# Recognition of an exopolyphosphatase by a helical minibinder

The target was exopolyphosphatase from Enterobacteriaceae.

Target sequence: MPIHDKSPRPQEFAAVDLGSNSFHMVIARVVDGAMQIIGRLKQRVHLADGLGPDNMLSEEAMTRGLNCLSLFAERLQGFSPASVCIVGTHTLRQALNATDFLKRAEKVIPYPIEIISGNEEARLIFMGVEHTQPEKRSQTGY

Starting binder sequence: MDDDDDDDIRDILIIVGALFELIVRPFKRRIKEEEEEEEEEEEAMEEMIKKIAEMIKQAFEDLMRE

Every structure described here was predicted, and every judgment about binding was inferred from those predictions rather than measured.

## The center of the first helix

The first design put leucine in place of Ile14 and tyrosine in place of Phe20, both in the binder's first helix, and was computed to be unfavorable. Leu14 kept the target's Asp17 and Ile125 but traded Glu121 for Leu124. Tyr20 lay against the target's Met127 and His131, as phenylalanine had, and added a hydrogen bond to the histidine. Elsewhere, the binder's Asp11 lost its hydrogen bond to the target's His24. Neither mutation could be blamed alone, and the starting design remained the running best.

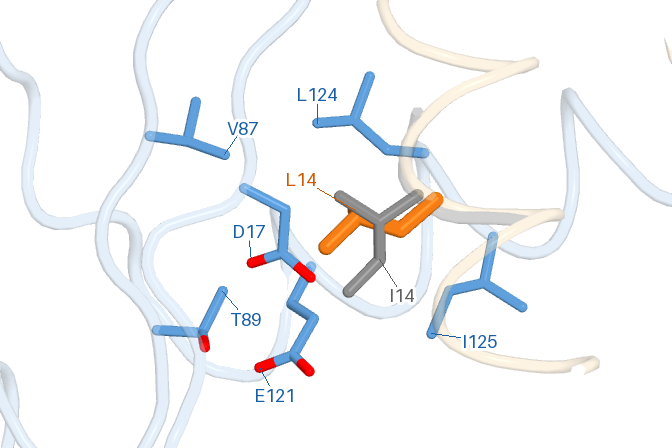
Leucine in place of Ile14, with the old side chain gray, the new one orange and target residues blue, including Asp17, Glu121, Leu124 and Ile125. The close-ups each come from a single predicted structure, whose polar contacts are dashed; the text goes by what most predictions agree on, which may be fewer bonds.

Methionine in place of Ala18, with glutamine in place of Asp62 in the second helix, was predicted to be helpful. Alanine had reached only the target's Cys85, whereas the long, flexible methionine also met Ala15, Val16, Val87 and Leu124, apparently filling a hydrophobic hollow. Asp62 had only grazed the target's Arg40. Gln62 lay against the target's Gln36 and Ile37 and hydrogen-bonded to the backbone of Met35 and Ile37, while the binder's Gln58 also bonded to the Met35 backbone. Either mutation could have contributed, and both were carried forward.

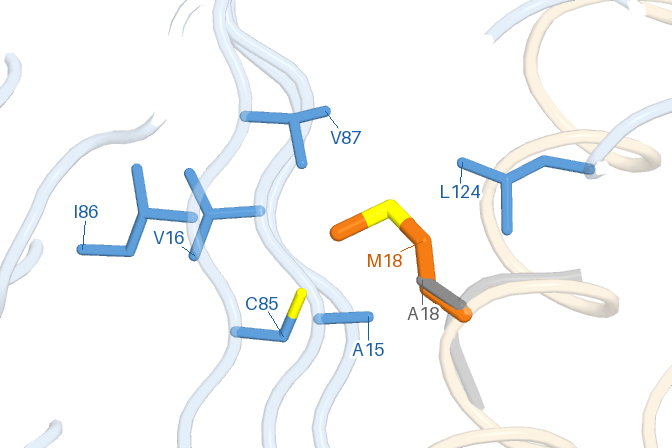
Methionine in place of Ala18, among the target's Ala15, Val16, Cys85, Val87 and Leu124.

With asparagine in place of Asp11 and histidine in place of Ile56, the binder was far less likely to bind, by the model. No reliable bound arrangement emerged. Removing the charge beside the target's Asp17 should have eased repulsion, but the second mutation put a polar ring where isoleucine had rested on the target's Met35. Their effects could not be separated, and both were dropped.

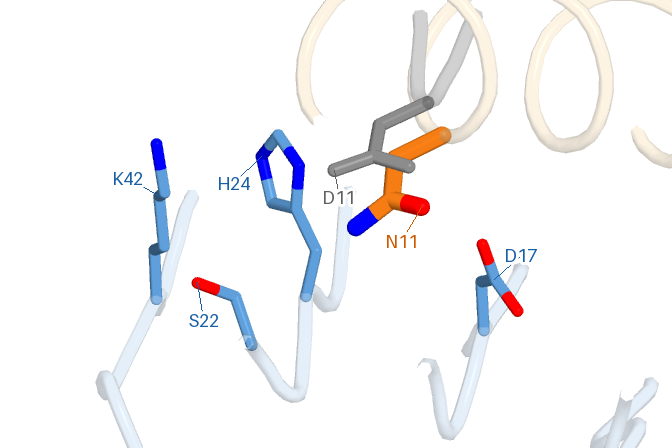
Asparagine in place of Asp11, near the target's Asp17, His24 and Lys42.

Leucine in place of Gly17 and valine in place of Phe20 were together predicted to be harmless. Leu17 settled against the target's Leu124 and Met127, which glycine had hardly reached. Val20 gave up the ring's contacts with the target's Met127 and His131, and the binder's Glu21 lost its salt bridge to the target's Arg123. Gains and losses may have canceled, and the running best stood.

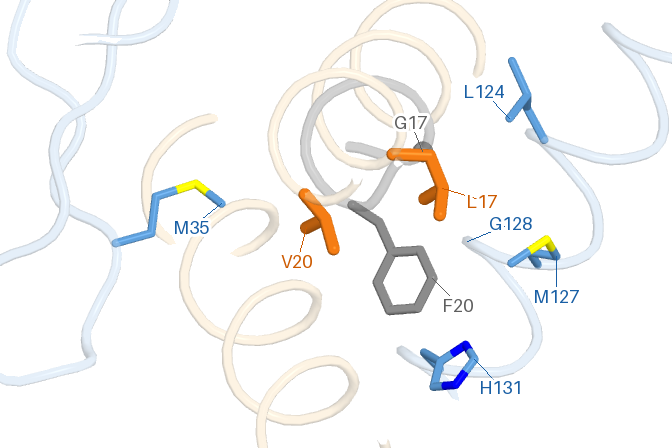
Leucine in place of Gly17 and valine in place of Phe20, with the target's Met35, Leu124, Met127 and His131.

## The hydrophobic faces of the first helix

A design with methionine in place of Ile12 and tyrosine in place of Leu22 was computed to be strongly unfavorable, and was set aside. The model could not place it with confidence. Ile12 had only brushed the target's Arg40, while Leu22 had nestled against Phe13, Ser83 and Cys85. A rigid ring may have fitted that site poorly, although tyrosine was not tested alone.

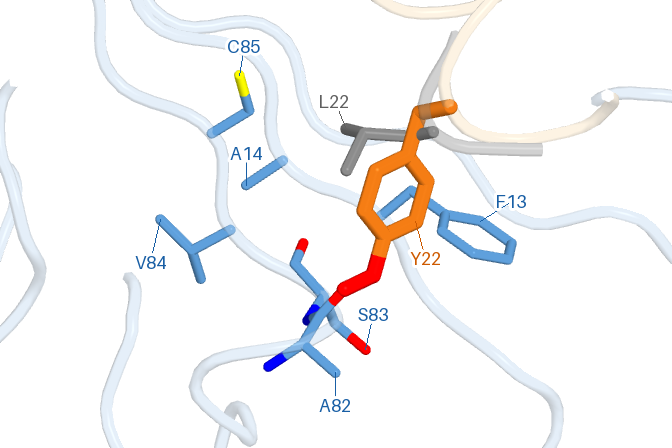
Tyrosine in place of Leu22, beside the target's Phe13, Ser83, Val84 and Cys85.

Asparagine in place of Leu19, combined with histidine in place of Leu22, was predicted to be very harmful. No dependable complex was obtained. Both leucines had touched the target's Phe13, with Leu19 also covering Ala15 and Ala28. Polar groups would probably have shed water there without finding good hydrogen-bond partners. The leucines stayed.

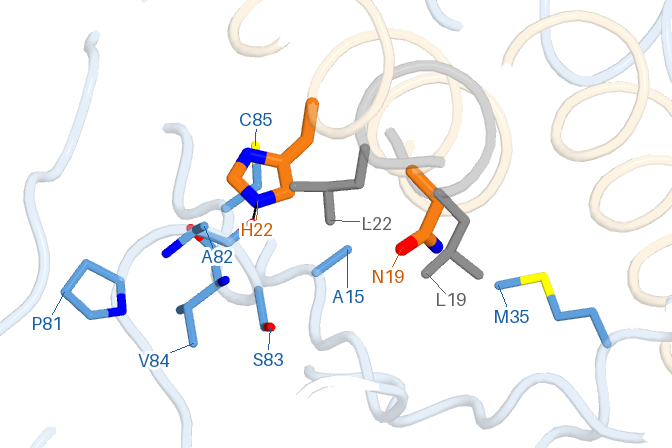
Asparagine in place of Leu19 and histidine in place of Leu22, with the target's Ala15, Met35, Ser83 and Cys85.

Methionine in place of Leu13 left the binder about as likely to bind, by the model. Both side chains lay on Ile125, Gly128 and Val129 of a target helix. This surface seemed to accept either aliphatic shape, and the mutation was not kept.

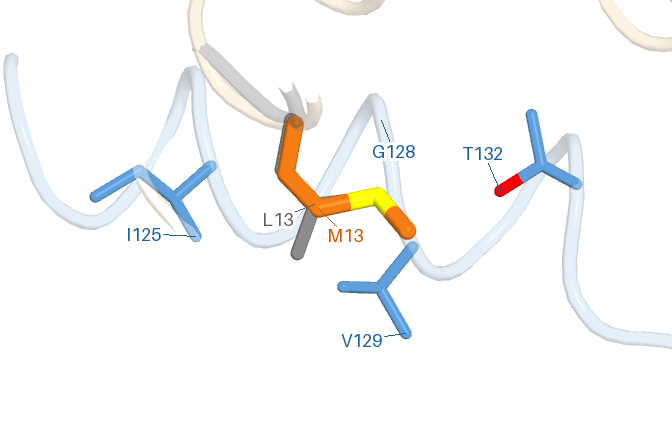
Methionine in place of Leu13, with the target's Ile125, Gly128 and Val129.

The pairing of leucine in place of Ile15 with methionine in place of Phe20 was computed to be highly unfavorable. Its position on the target became uncertain. Ile15 had fitted against the target's Ala15 and Val26, and Phe20 against Met127 and His131. Since an earlier design had tolerated losing the ring, altered branching at position 15 was a plausible cause, though that earlier design also had Leu17 to compensate. Neither mutation was retained.

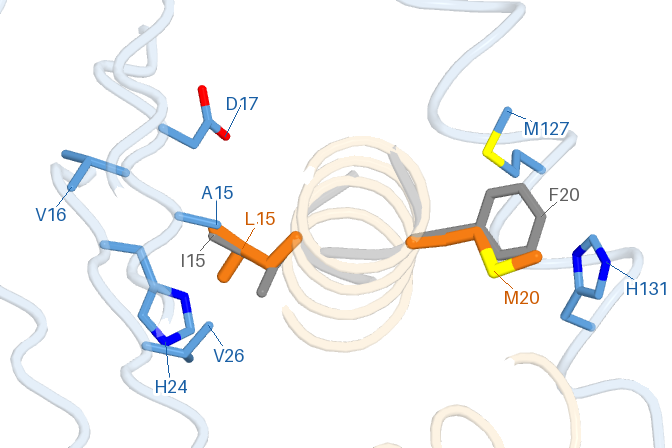
Leucine in place of Ile15 and methionine in place of Phe20, with the target's Ala15, Val26, Met127 and His131.

## The second helix and the periphery

Leucine in place of Met55, in the second helix, and glutamine in place of the terminal Glu66 made the binder more likely to bind, by the model. Leu55 kept methionine's contacts with the target's Val30, Gly33, Ala34 and Met35. Gln66 still touched the target's Arg40 but gave up the salt bridge. The contacts offered no clear explanation, although leucine has less flexibility to lose on binding. This design became the running best.

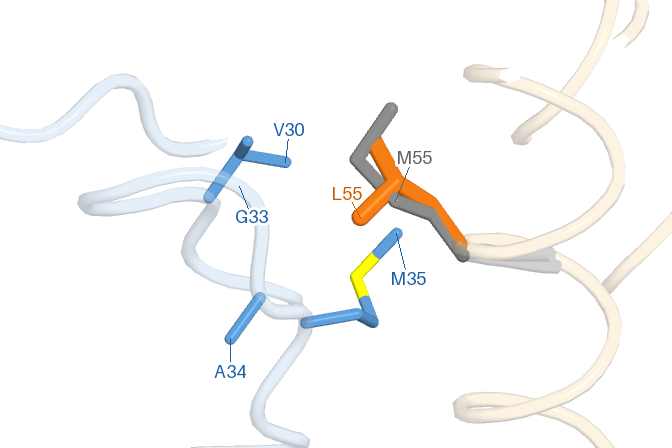
Leucine in place of Met55, against the target's Val30, Gly33, Ala34 and Met35.

Proline in place of Asp4, in the opening loop, and isoleucine in place of Arg30, in the first helix, were computed to be neutral. A salt bridge to the target's Arg44 disappeared, as did a close approach of like charges with the target's Lys6. Neither new residue held a lasting contact. These outlying interactions either mattered little or offset each other, and the running best was unchanged.

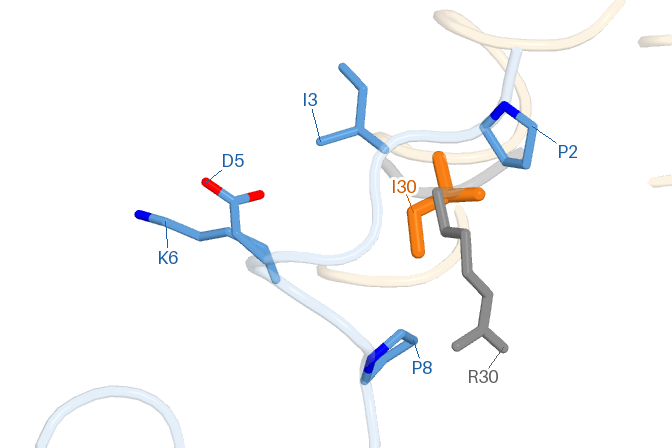
Isoleucine in place of Arg30, near the target's Ile3, Asp5 and Lys6.

## Around the target's Phe13 and Met35

Phenylalanine in place of Leu19 and serine in place of Ala59 were predicted to be severely harmful, and were discarded. The model found no convincing way to dock this design. One mutation added bulk over the target's Phe13, Ala15 and Ala28, and the other put a hydroxyl where alanine had touched the target's Met35. Either could have disturbed the fit.

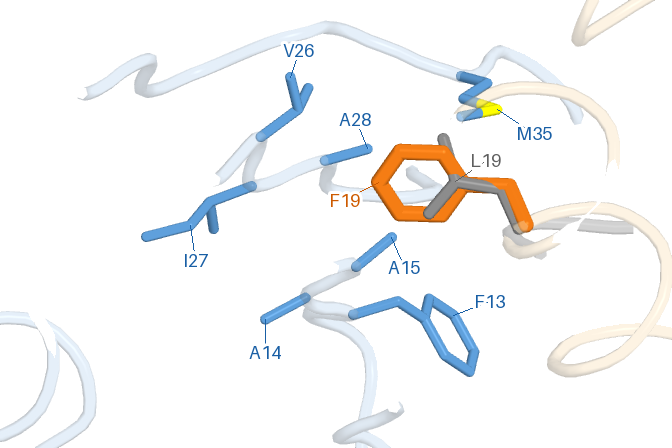
Phenylalanine in place of Leu19, with the target's Phe13, Ala15, Ala28 and Met35.

Phenylalanine in place of Leu19 was then paired with aspartate in place of Glu34, and this design was much less likely to bind, by the model. Position 34 had no persistent target contact in either form, which cast suspicion on the ring. Phe19 added contacts with the target's Ala14, Val26, Ile27 and Met35. However, the binder's Gln58 and Gln62 lost their hydrogen bonds to the Met35 backbone, and its Leu55 left the target's Val30. The extra bulk may have pried the second helix away, and both mutations were dropped.

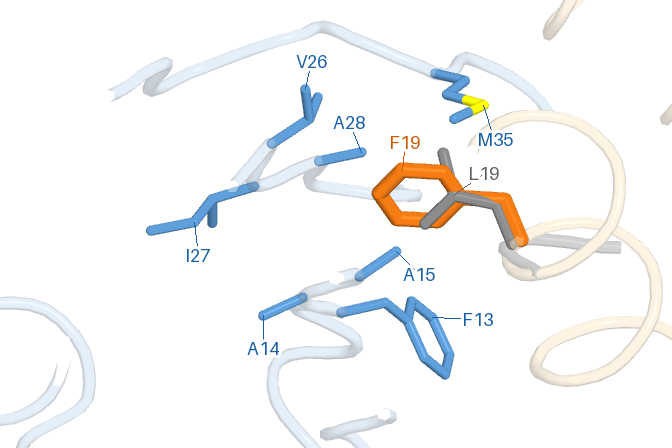
Phenylalanine in place of Leu19, amid the target's Phe13, Ala14, Val26, Ile27 and Met35.

On its own, phenylalanine in place of Ile23 was computed to be unfavorable. The ring extended beyond the target's Phe13 to Val30 and Met35, but the binder's Leu19 lost the target's Phe13 and its Leu55 lost Gly33. The larger residue seemed to gain contacts at its neighbors' expense, so isoleucine stayed.

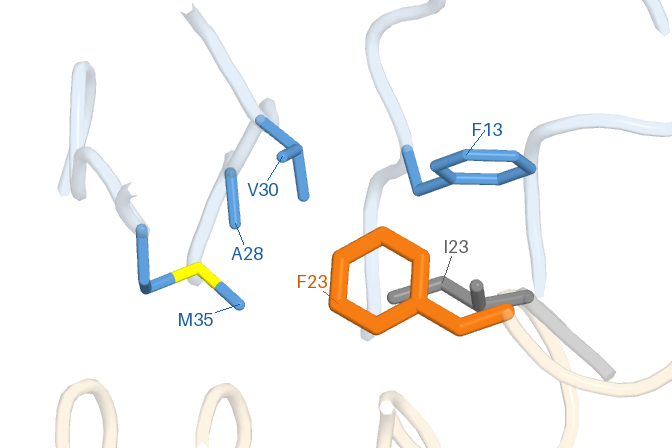
Phenylalanine in place of Ile23, with the target's Phe13, Val30 and Met35.

Glutamate in place of Gln62 was predicted to be very harmful. Although similar in shape, it kept only the contact with the target's Ile37. The hydrogen bonds to the backbone of the target's Met35 and Ile37 vanished, along with the one from the binder's Gln58. An amide can both donate and accept hydrogen bonds, whereas a carboxylate only accepts, which probably explained the loss and the weak engagement of the original aspartate. Glutamine was retained.

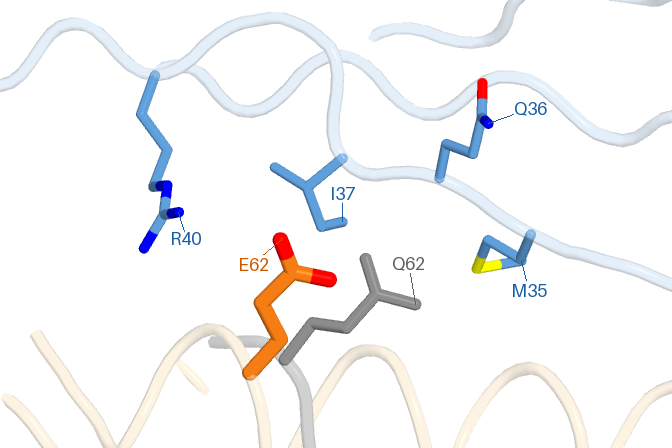
Glutamate in place of Gln62, beside the target's Met35, Gln36, Ile37 and Arg40.

## Along the target helix bearing Gly128

With arginine in place of Val16 and asparagine in place of Phe27, both in the first helix, the design was computed to be strongly unfavorable. It had no well-defined placement. The binder's valine had sat on the target's Gly128, where a long, charged side chain may have lacked room. Phe27 had made no stable target contact, but might have supported the binder's fold. Both mutations were abandoned.

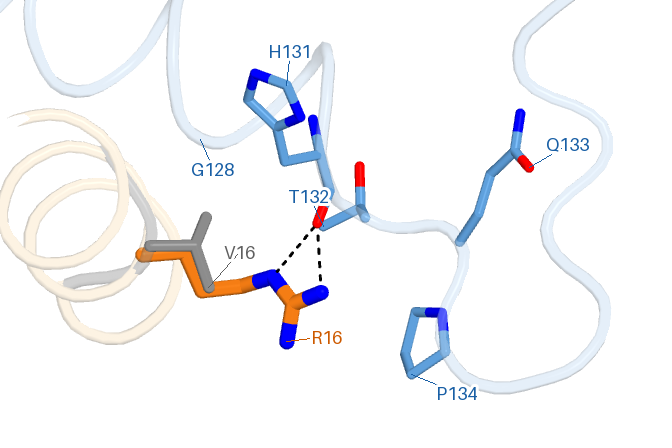
Arginine in place of Val16, near the target's Gly128, His131 and Thr132.

Tyrosine in place of Leu13 was predicted to be helpful, and was carried forward. It touched the same target residues as leucine and methionine had: Ile125, Gly128 and Val129. New partners therefore did not explain the gain. Glycine leaves a flat patch on a helix, which a ring may have covered better than either aliphatic chain.

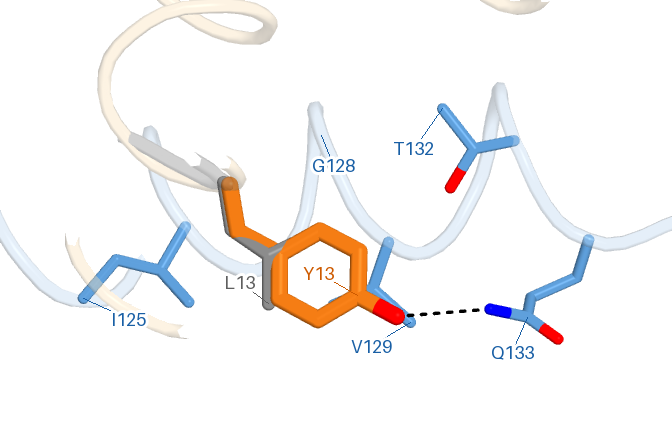
Tyrosine in place of Leu13, over the target's Ile125, Gly128 and Val129.

Tyrosine in place of Phe27 and methionine in place of Ile56 made no appreciable difference to predicted binding. Position 27 still formed no regular contact. Met56 rested on the target's His131, where isoleucine had only skimmed Met35, His131 and Thr132. That firmer contact brought no evident benefit, and the running best stood.

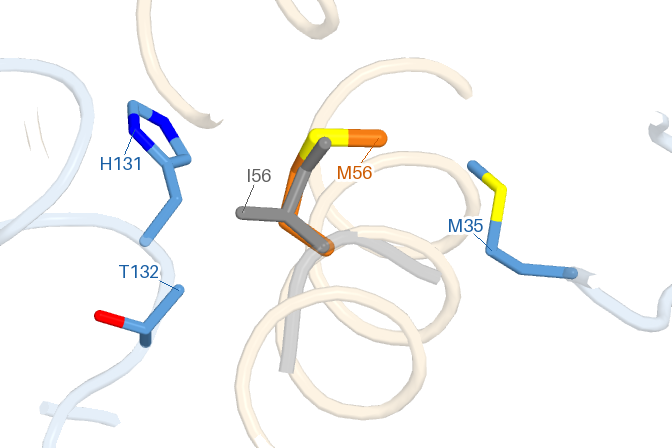
Methionine in place of Ile56, with the target's Met35, His131 and Thr132.

## Over the target's Ala15 and Cys85

Leucine in place of Met18, together with valine in place of Leu19, left the binder far less likely to bind, by the model. No trustworthy complex was predicted. The shorter side chains may have underfilled the hollow between the target's Cys85, Val87 and Leu124 and the surface over its Ala15 and Ala28. Valine also favors helices less than leucine does. Neither mutation was kept.

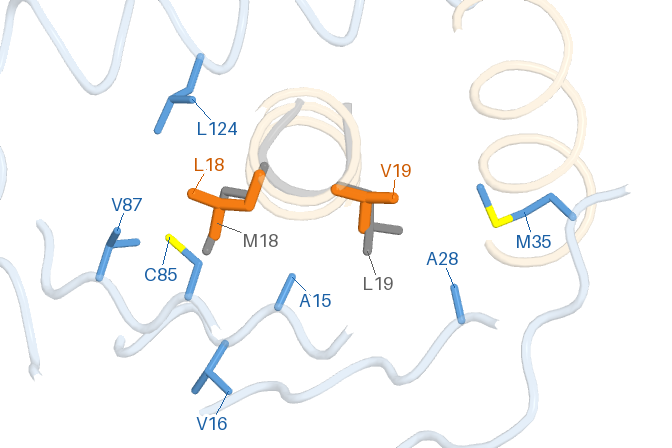
Leucine in place of Met18 and valine in place of Leu19, with the target's Ala15, Ala28, Cys85, Val87 and Leu124.

Methionine in place of Leu22 was predicted to be harmless, but was not adopted. It preserved the contacts with the target's Phe13, Ser83, Val84 and Cys85 and added Ala15. A flexible nonpolar chain apparently adapted to this site more readily than the tyrosine and histidine rings, though those had come with other mutations.

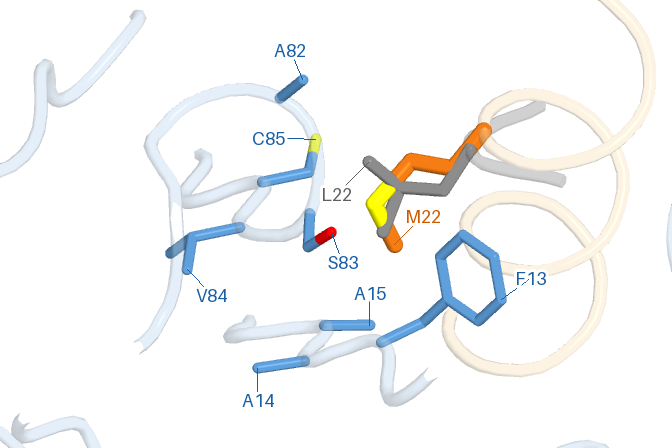
Methionine in place of Leu22, with the target's Phe13, Ala15, Ser83, Val84 and Cys85.

## What the target favored

The best design overall carried Tyr13, Met18, Leu55, Gln62 and Gln66. It had a confidently modelled interface and was predicted to be far more likely to bind than the starting design.

Final binder sequence: MDDDDDDDIRDIYIIVGMLFELIVRPFKRRIKEEEEEEEEEEEAMEEMIKKIAELIKQAFEQLMRQ

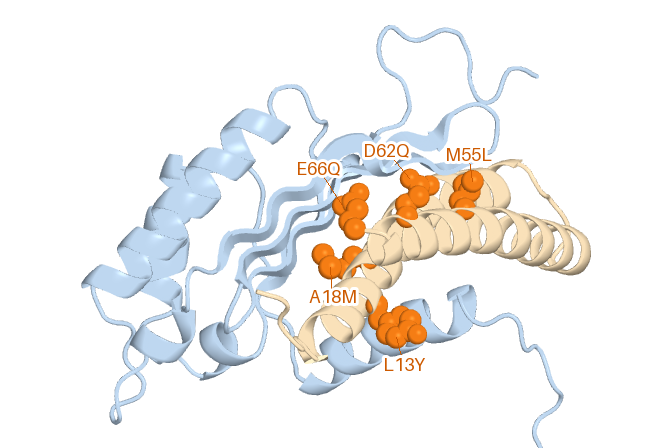
The whole final complex, with the target pale blue, the binder pale orange and the side chains that differ from the start as orange spheres.

The predictions favored a closely fitted nonpolar face on the binder's first helix. Ile15, Leu19 and Ile23 covered the target's strands, leucine or methionine suited position 22, and Met18 reached toward the target's Val87 and Leu124. Against the target's helix, tyrosine was preferred at position 13, with Val16 and Phe20 alongside. The binder's Asp8, Arg10 and Glu21 supplied salt bridges to the target's Lys42, Glu121 and Arg123.

On the second helix, the predictions favored a neutral amide at position 62, bonded to the backbone of the target's Met35 and Ile37 and supported by the binder's Gln58. Leu55 and Gln66 were favored as a pair.

The clearest things to avoid were a carboxylate at position 62 and phenylalanine at 19 or 23, where added contacts came at the cost of existing ones. Paired mutations also argued, less directly, against polar or smaller residues at 19, rings at 22, arginine at 16, and leucine at 15 or 18.